The binder, an antibody Fv, covered a helix and nearby loops on a ribosomal protein eL8/eL30/eS12/Gadd45 domain-containing protein from Candidatus Woesearchaeota. The helix presented glutamates beside an exposed isoleucine, while the loops offered lysines, an arginine, a glutamine and a tyrosine. All structures and binding effects here were computed, and experiments might show something different.

Target sequence: MKKAGAKGIKAEKIKEYLDQRRLVIGTDRTISSLKRGRLEAVFITTNTPERVIKDIRHYAGISNAKVVPLKIPNEEFGIVCKKQYPISVAGVVKA

Starting design: VH: QVQLQQSGAELVKPGASVKLSCKASGYTFTSHFLNWVRQRPEQGLEWIGWIYPKYGLTQYNEKFKGKATLTTDTSSSTAYMQLSRLTSEDSAVYFCARTDSTGVLLYWGQGTLVTVSA VL: DIVMTQSPATLSVTPGDRVSLSCRASQSIDDDLHWYQQKSHESPRLLIKYATELLSGIPSRFSGSGSGSDFTLSINSVEPEDVGVYYCQNDDSSPLTFGAGTKLELK

The predicted pose of the binder on its target:
């Protein structure tokens, strides 16, 4: 039996965010939304560039958004988000 | 230079299976999505599915689940599509295509004609 | 599934004409719309990605516009080599879907 780990549980949750149209995909769009205070959480991957992580943590601190480090690389996260390209950063819009 | 070389035309009987190949060169085979697209005579393009060779992950158009099976051989940089239980409705040209870094189908193979004839 | 509706089905033109090809999605797909050209006996060729981004190497007479559900491919002065079928493609969600195509032919 496969472990019901972060990948399986987070993948299902990410798909829910996609269906609800609450997921902002991509570094630039996520940072822009974060600066506007629109996000409750931001996902980063194991290989998100360090300079991007620094920016994300800075703006998330100002807007009280949670930074959630995923345990998968950006190519797998792209697949979870149903995209055929790597995704290093994605944000969840406040309900 | 990215190239996708597809196998030659197939003439098969109804009920048979066929396995089409798409040999990739000019890029890192394991790190890009490879898609398959069908074009029936006088009809448009239909997306079949993709495979990501590094992880062996696939996504299929629901219409082709049970019909198409996507696999790869990373040692030869070759993608395969098996089509099963063929009928005349499966007669078509089948393309493989690789996405660019933004997820758009940029590089296309030359297509493989499959003809299903009694 | 998102249905992509292209019109007209066939467009007969004279070289030098300015033409517009329409593509409508059955629901909003933002700018996740790509245009392809397919000439006789060839593979599809990507022309425009994300509604408006002209690919490198594609002649500047081609342009794309629109967002949401209504999209247009324009050719500001048709050349004889532009004969072929033009497809729009949805990339917003699975499955990826194509329009039925607009055939561009010379009169």
């Amino acid at each position: 039996m496969k472990k019901a780990g972060a990948k399986g549980i987070k993948a299902e949750k990410i798909k829910e965010y996609l269906d609800q149209r609450r997921l902002v995909i991509g570094t630039d769009r996520t940072i822009s939304s974060l600066k506007r205070g629109r996000l409750e959480a931001v996902f980063i991957t194991t290989n998100t560039p360090e300079r991007v992580i620094k920016d994300i943590r800075h703006y998330a601190g100002i807007s009280n958004a949670k930074v959630v480090p995923l345990k998968i690389p950006n190519e797998e996260f792209g697949i979870v988000c149903k995209k055929q390209y790597p995704i290093s950063v994605a944000g969840v819009v406040k309900a | 230079q990215v190239q996708l070389q597809q196998s030659g035309a197939e003439l098969v009987k109804p009920g048979a299976s066929v396995k089409l190949s798409c040999k990739a060169s000019g890029y890192t085979f394991t790190s890009h999505f490879l898609n398959w697209v069908r074009q029936r005579p006088e009809q448009g393009l239909e997306w079949i599915g993709w495979i990501y060779p590094k992880y062996g992950l696939t996504q299929y158009n629901e219409k082709f689940k049970g019909k198409a099976t996507l696999t790869t051989d990373t040692s030869s940089s070759t993608a395969y599509m098996q089509l099963s239980r063929l009928t005349s409705e499966d007669s078509a040209v089948y393309f493989c295509a690789r996405t660019d870094s933004t997820g758009v189908l940029l590089y296309w193979g030359q297509g493989t004609l499959v003809t299903v004839s009694a | 599934d998102i249905v992509m509706t292209q019109s007209p089905a066939t467009l007969s033109v004279t070289p030098g004409d300015r033409v517009s090809l329409s593509c409508r999605a059955s629901q909003s797909i933002d700018d996740d719309l790509h245009w392809y050209q397919q000439k006789s006996h060839e593979s599809p060729r990507l022309l425009i990605k994300y509604a408006t981004e002209l690919l490198s190497g594609i002649p500047s007479r081609f342009s794309g516009s629109g967002s949401g559900s209504d999209f247009t491919l324009s050719i500001n002065s048709v050349e004889p080599e532009d004969v072929g079928v033009y497809y729009c493609q949805n990339d917003d969600s699975s499955p990826l879907t194509f329009g039925a195509g607009t055939k561009l032919e010379l009169k």

Binder residues carry H: for the heavy chain or L: for the light chain, and target residues have no prefix. Numbering is sequential along each chain.

At the start, H:F33 and H:W50 lay against I79 and Q84, with Q84 also touching H:T99 and hydrogen bonding to H:N35. In CDR-H2, H:Y52, H:Y55 and H:L57 covered the helix, and H:K54 formed a salt bridge with E75. On the light chain, L:D30 paired with R21.

The first step introduced H:Y55L/L:S94G, and predicted affinity rose. The CDR-H2 tyrosine had hydrogen bonded to E75 and rested against E75 and E76, whereas leucine only grazed E76 and I79. In CDR-L3, glycine came just within reach of K82, where serine had made no lasting contact. The tyrosine's hydrogen bond thus seemed dispensable, although these contacts did not explain the gain. Both mutations were kept.

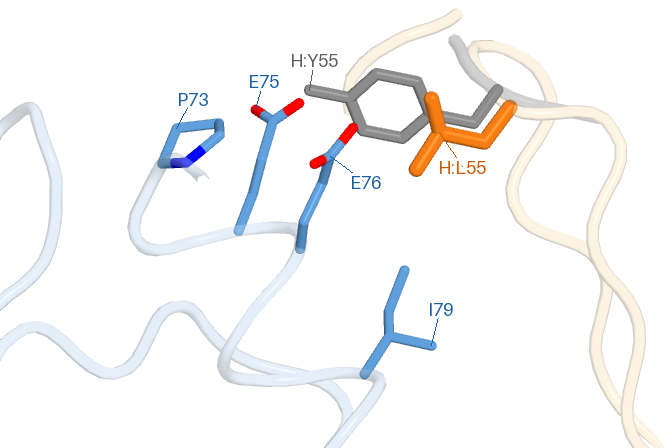
H:Y55L beside E75, E76 and I79, with the old side chain in gray, the new one in orange and target residues in blue. Each close-up shows one of several predicted models, with close polar atoms joined by dashes; a bond that most other predictions lack is treated as absent in the text.

With H:L57K/H:T99V/H:S101K/L:D91S in step 2, computed binding went up. H:K57 lay against I79 as leucine had, something the long hydrocarbon stem of lysine allows. In CDR-H3, H:V99 kept threonine's contact with Q84 while replacing a hydroxyl with a methyl, and H:K101 stayed at the edge of Y85. L:S91 brushed K83, as the aspartate had. The contacts changed too little to single out a cause, and all four mutations were carried forward.

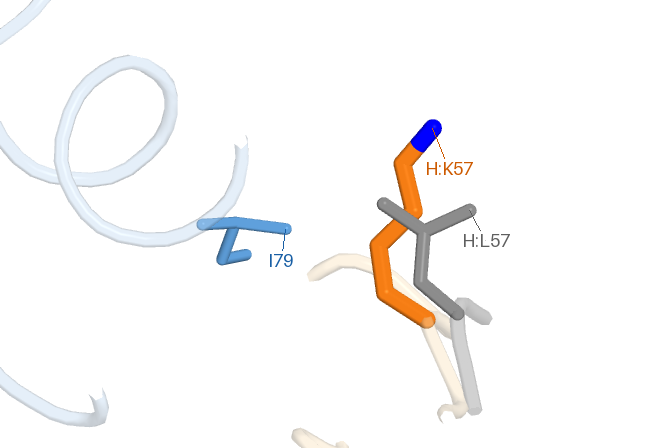
H:L57K next to target residue I79.

Step 3 tried H:N35P/H:Y52S/H:V99I/L:S93G, and predicted affinity fell sharply. The variant could not be placed reliably on the target. Previously, H:N35 had hydrogen bonded to Q84 and H:Y52 to E75, while H:V99 had rested on Q84 and L:S93 on the target's L18. Proline lacks asparagine's side-chain amide and can distort a strand, which made it a plausible cause, though any of the four could have contributed. None was kept.

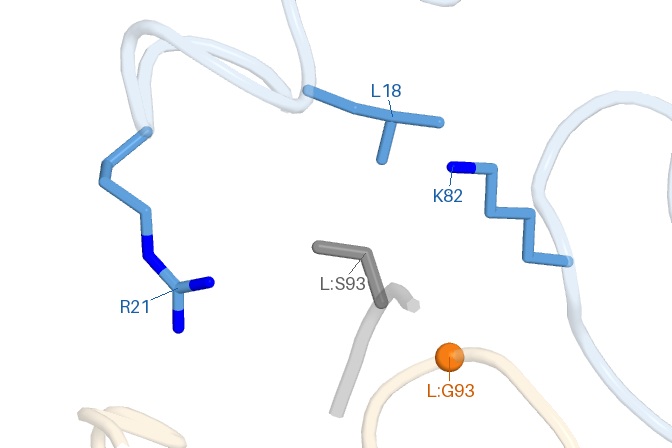
L:S93G with target residues L18, R21 and K82.

H:V99Q/L:D92W, in step 4, sent computed binding far down. It replaced the valine against Q84 with a longer, polar residue and the aspartate paired with R21 with a bulky, neutral ring. Crowding at either site was conceivable, but no dependable structure of the complex emerged to show it. The best design so far remained that of step 2.

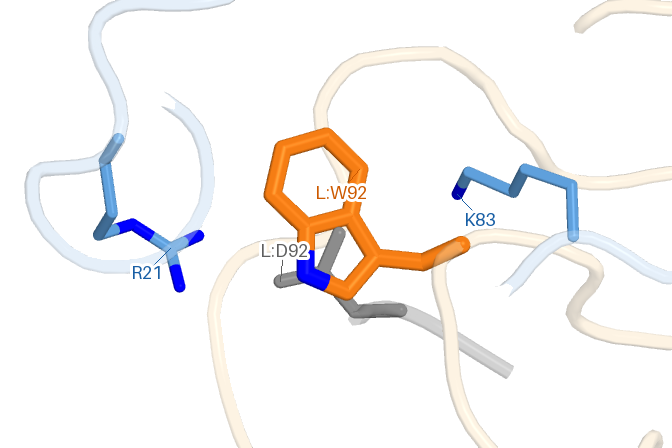
L:D92W shown with R21 and K83.

In step 5, H:L55I/L:D30R/L:Y50K/L:S91N lowered predicted affinity. L:D30 had been lightly touching R21, and the arginine replacing it sat near R29 and K83, where like charges probably repelled. L:K50 lost the tyrosine's faint contact with Y85, while H:I55 and L:N91 kept the marginal contacts of their predecessors. Elsewhere, a backbone hydrogen bond formed between L:D92 and K83, and the bond from H:Y52 to E75 disappeared. The set was dropped.

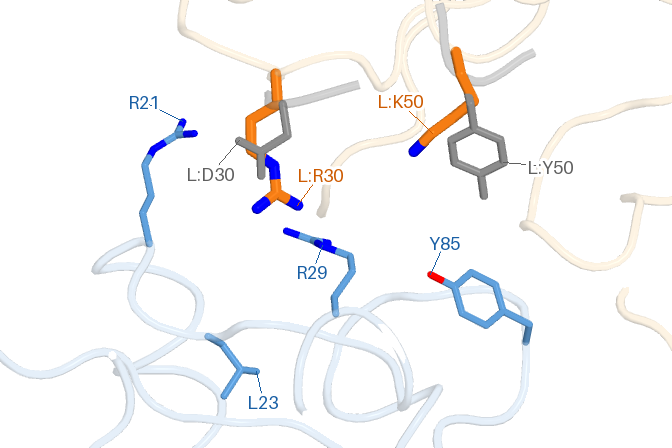
L:D30R/L:Y50K among target residues R21, L23, R29 and Y85.

Step 6 made H:H32F/H:Y52F, and computed binding went up. Without the tyrosine hydroxyl, H:F52 leaned against E75 instead of hydrogen bonding to it. An exposed hydrogen bond often yields little because water competes for both partners, which may be why this one could be spared. Neither histidine nor phenylalanine at H:32 held a contact with the target, so any contribution there was presumably indirect. The pair entered the best design so far.

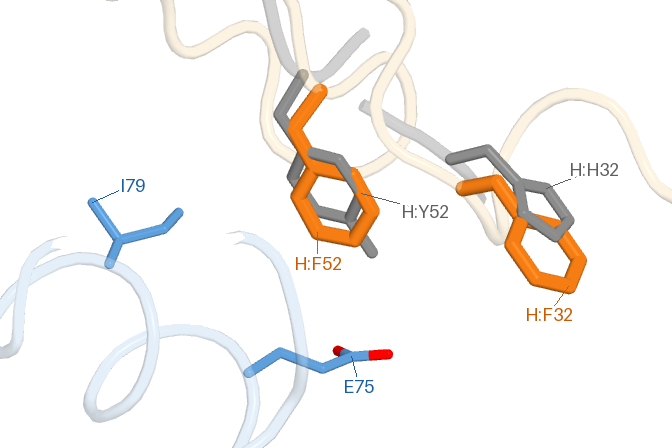
H:Y52F/H:H32F shown with E75 and I79.

After H:F52W/H:K57I/L:S28D/L:Y50A in step 7, predicted affinity fell steeply. H:W52 reached I79 as well as E75, H:I57 stayed on I79, and L:D28 turned a glancing contact with R21 into a backbone hydrogen bond. However, L:A50 no longer reached Y85, and the salt bridge between L:D30 and R21, present in the best design so far, was lost. Those losses, or a poor fit of the larger ring, may have outweighed the new contacts. All four mutations were discarded.

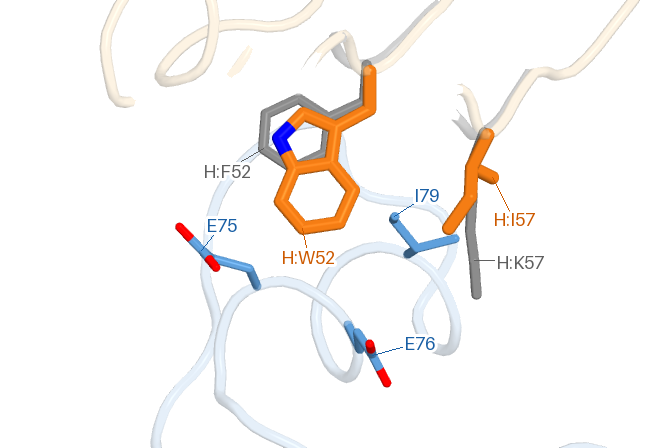
H:F52W/H:K57I alongside E75, E76 and I79.

H:L55Q stood alone in step 8, and computed binding went down. Leucine had skimmed E76 and I79; glutamine skimmed E75 and I79, and the neighboring H:K57 lost its packing against I79. A nonpolar side chain here may have helped this part of CDR-H2 settle over the isoleucine. Leucine was retained.

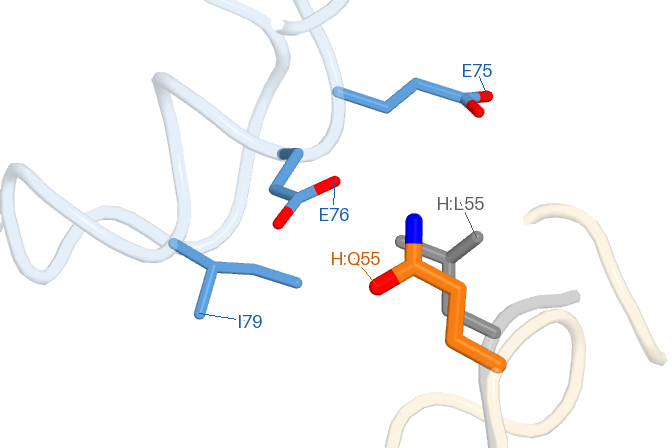
H:L55Q near E75, E76 and I79.

Step 9, L:D92Y, left predicted affinity about where it was. The salt bridge to R21 gave way to a hydrogen bond with the backbone of the target's L18 and a backbone hydrogen bond with K83, apparently an even trade. Since an aromatic ring could fit here, H:V99Q became more suspect in step 4, although tryptophan is larger than tyrosine and was never tested alone. The aspartate stayed.

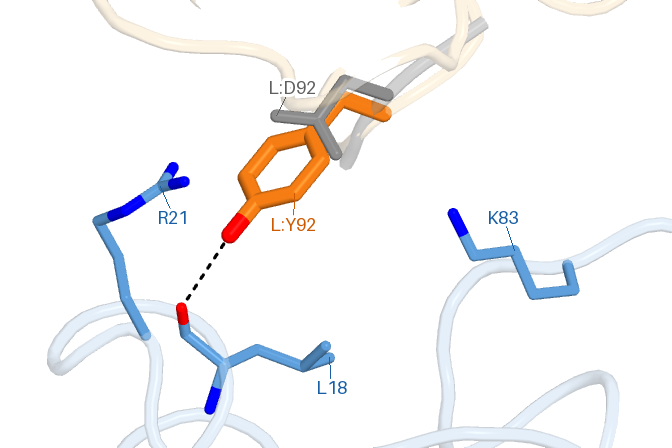
L:D92Y with target residues L18, R21 and K83.

L:P95V followed in step 10, and predicted affinity rose. Neither proline nor valine made a persistent contact with the target, so the interface offered no direct explanation. Releasing proline's constraint on the backbone might have let CDR-L3 adopt a more suitable shape. Valine was carried forward.

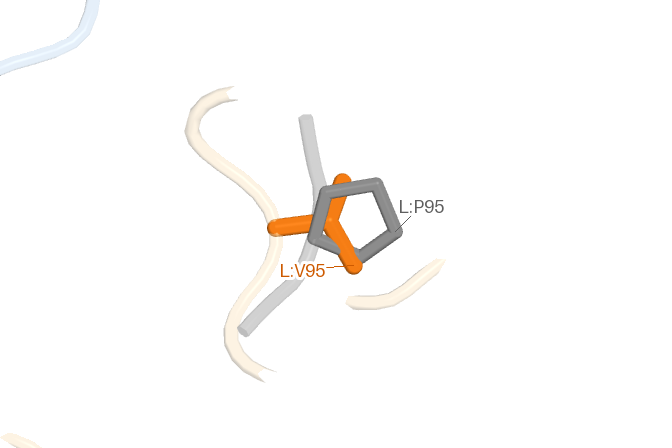
L:P95V, with no target residue near enough to be drawn.

Step 11 combined H:K54Y/L:G94W, and computed binding went down. Tyrosine still lay against E75 but could not reproduce lysine's salt bridge. Tryptophan pressed against I79 and K82, where glycine had only grazed K82. The lost charge pair, the added bulk in CDR-L3 or both could have been responsible, and neither mutation was kept.

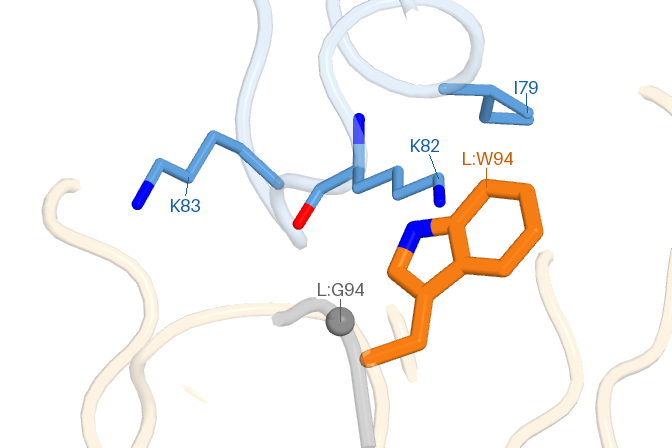
L:G94W beside I79, K82 and K83.

With H:F33S/H:W50L/H:L55I/L:D32N in step 12, predicted affinity fell a long way, and the binding arrangement became uncertain. In the best design so far, H:F33 and H:W50 covered I79 and Q84, H:L55 rested on E76, and L:D32 formed a salt bridge with K83. Shrinking both aromatic residues probably hollowed out the center of the interface, though that effect could not be separated from the lost charge or the change at H:55. The variant was set aside.

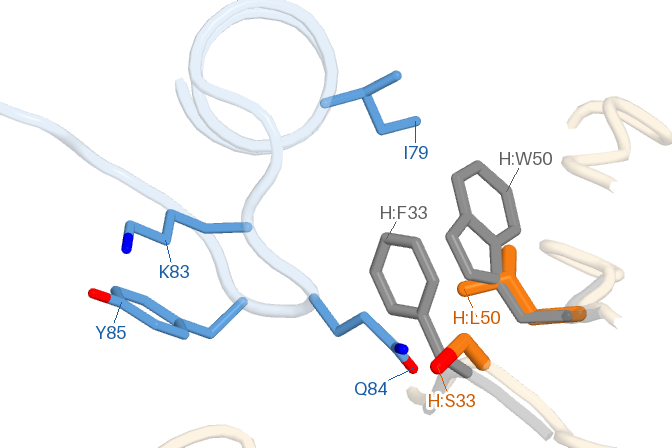
H:F33S/H:W50L laid onto the earlier design's pose, with I79, K83, Q84 and Y85.

In step 13, L:S28G/L:D31S made no appreciable difference to computed binding. Glycine brushed R21 just as serine had, and neither residue at L:31 engaged the target steadily. These CDR-L1 positions seemed peripheral, suggesting that not every aspartate in the loop was needed. The mutations were not adopted.

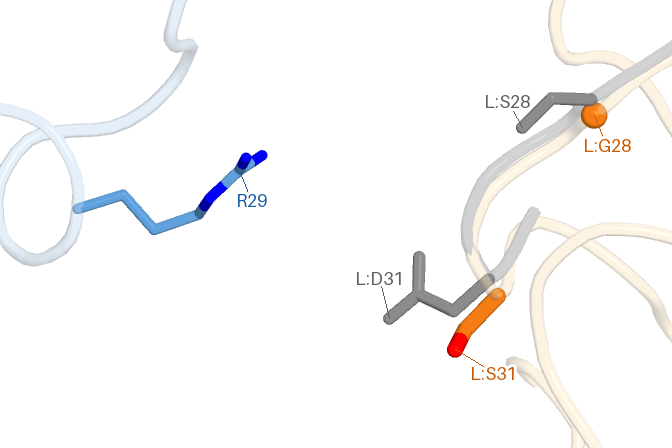
L:S28G/L:D31S shown with R29.

Step 14 brought H:T102L/L:D30E, and predicted affinity held level. Leucine made fuller contact with Y85 than threonine had, and glutamate preserved the salt bridge to R21. The extra nonpolar contact from CDR-H3 brought no evident benefit in this pairing, and the best design so far was unchanged.

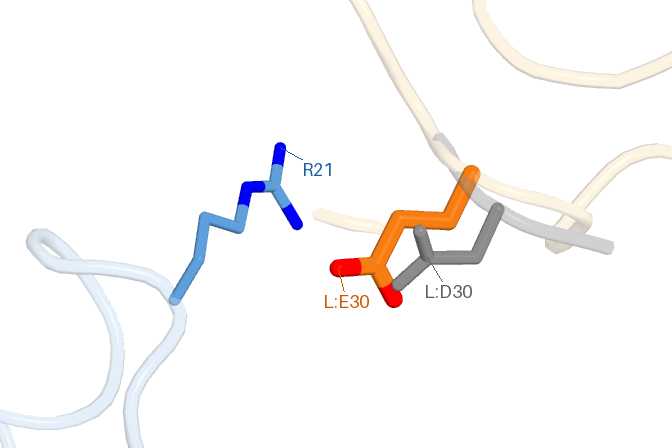
L:D30E next to R21.

After L:S93T in step 15, computed binding was essentially the same. Threonine, like serine, made only passing contact with K82, so its extra methyl apparently added little. H:K54 stopped packing against E75 with no clear net cost. Serine remained.

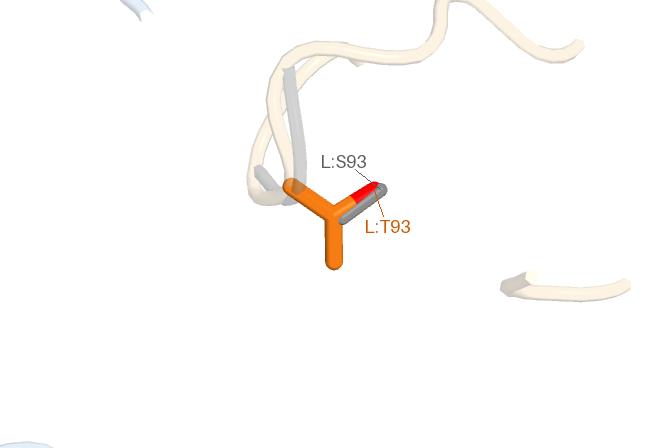
L:S93T, with no target residue within drawing distance.

Step 16 restored a starting residue through L:S91D, and predicted affinity fell. Serine had lightly touched K82, whereas aspartate lightly touched Q84. L:S93 settled against K82, and L:D92 lost its salt bridge to R21. That bridge had been replaceable in step 9, but there new hydrogen bonds had accompanied its loss. A carboxylate at L:91 may have been costly to shield from water or may have disturbed its acidic neighbor. The reversal supported the serine introduced in step 2, which stayed.

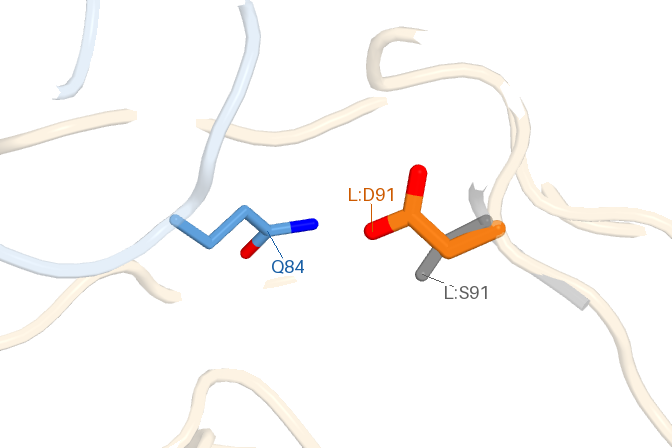
L:S91D beside Q84.

L:D30E on its own, in step 17, left computed binding about unchanged. Glutamate paired with R21 as aspartate did, suggesting that the flexible arginine could accommodate either length of acid. Taken with step 14, this implied that H:T102L had also been roughly neutral. Aspartate was retained.

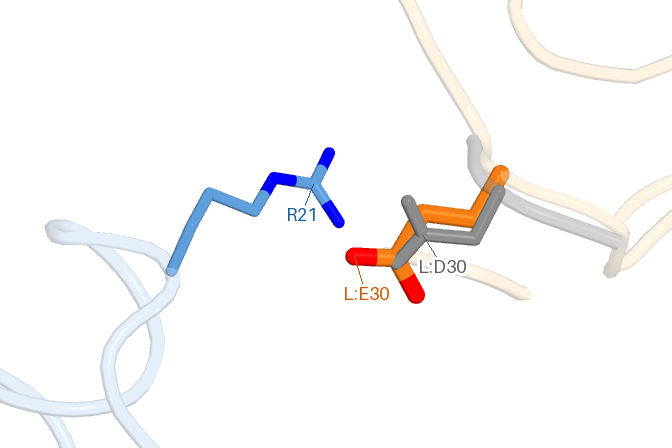
L:D30E with target residue R21.

In step 18, L:G94I brought predicted affinity down. Isoleucine sat against K82, which glycine had scarcely reached, and L:D92 gained a salt bridge to K83. H:K54 lost its packing on E75, though the same loss had been tolerated in step 15. As with tryptophan in step 11, more contact from L:94 accompanied a poorer result, so the loop may have needed glycine's small size or backbone freedom. Glycine was kept.

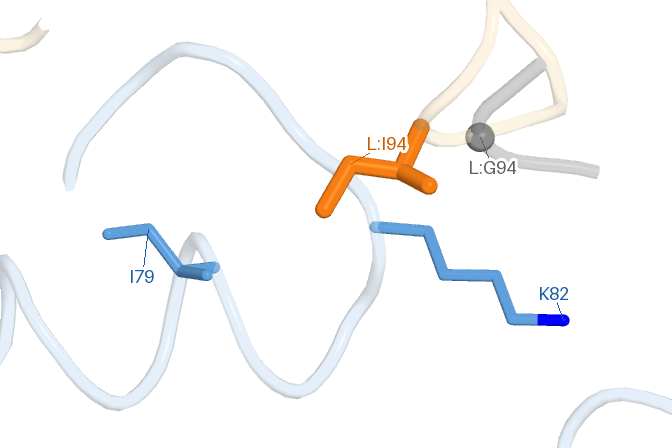
L:G94I near I79 and K82.

The best design overall was the one reached in step 10, carrying H:H32F/H:Y52F/H:Y55L/H:L57K/H:T99V/H:S101K and L:D91S/L:S94G/L:P95V. Its predicted affinity was far above that of the start, and its interface was modelled with confidence.

Final design: VH: QVQLQQSGAELVKPGASVKLSCKASGYTFTSFFLNWVRQRPEQGLEWIGWIFPKLGKTQYNEKFKGKATLTTDTSSSTAYMQLSRLTSEDSAVYFCARVDKTGVLLYWGQGTLVTVSA VL: DIVMTQSPATLSVTPGDRVSLSCRASQSIDDDLHWYQQKSHESPRLLIKYATELLSGIPSRFSGSGSGSDFTLSINSVEPEDVGVYYCQNSDSGVLTFGAGTKLELK

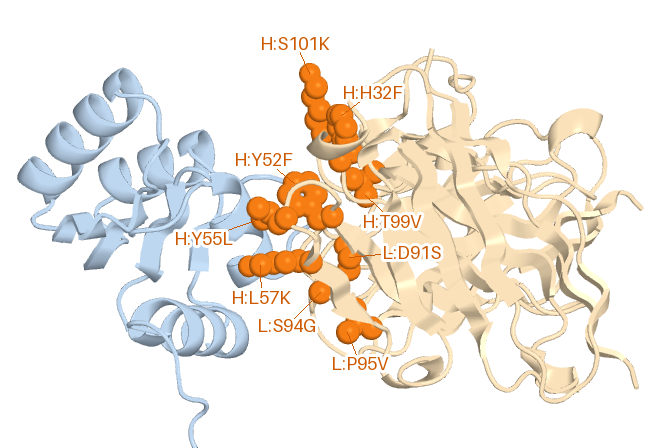
The whole final complex, with the target in pale blue, the binder in pale orange and side chains that differ from the start as orange spheres.

The predictions favored a binder centered on I79 and Q84, with aromatic side chains at H:33 and H:50, a hydrogen-bonding asparagine at H:35 and a compact valine at H:99. Variants that departed from this final core fared far worse, although each carried other mutations too. Along the helix, the preferred combination was phenylalanine at H:52 and a positively charged lysine at H:54 against E75, leucine at H:55 against E76, and lysine at H:57 lying over I79.

On the light chain, the predictions favored acids facing the target's basic residues: aspartate or glutamate at L:30 for R21, and aspartate at L:32 for K83. L:92 accepted either an aspartate paired with R21 or a hydrogen-bonding tyrosine, and the surrounding loop did best with serine at L:91, glycine at L:94 and valine at L:95. The clearest things to avoid were an acid at L:91, bulk at L:94 and glutamine at H:55. Combined mutations also argued against a positive charge at L:30, losing the charge at H:54 and shrinking the aromatic residues over I79 and Q84.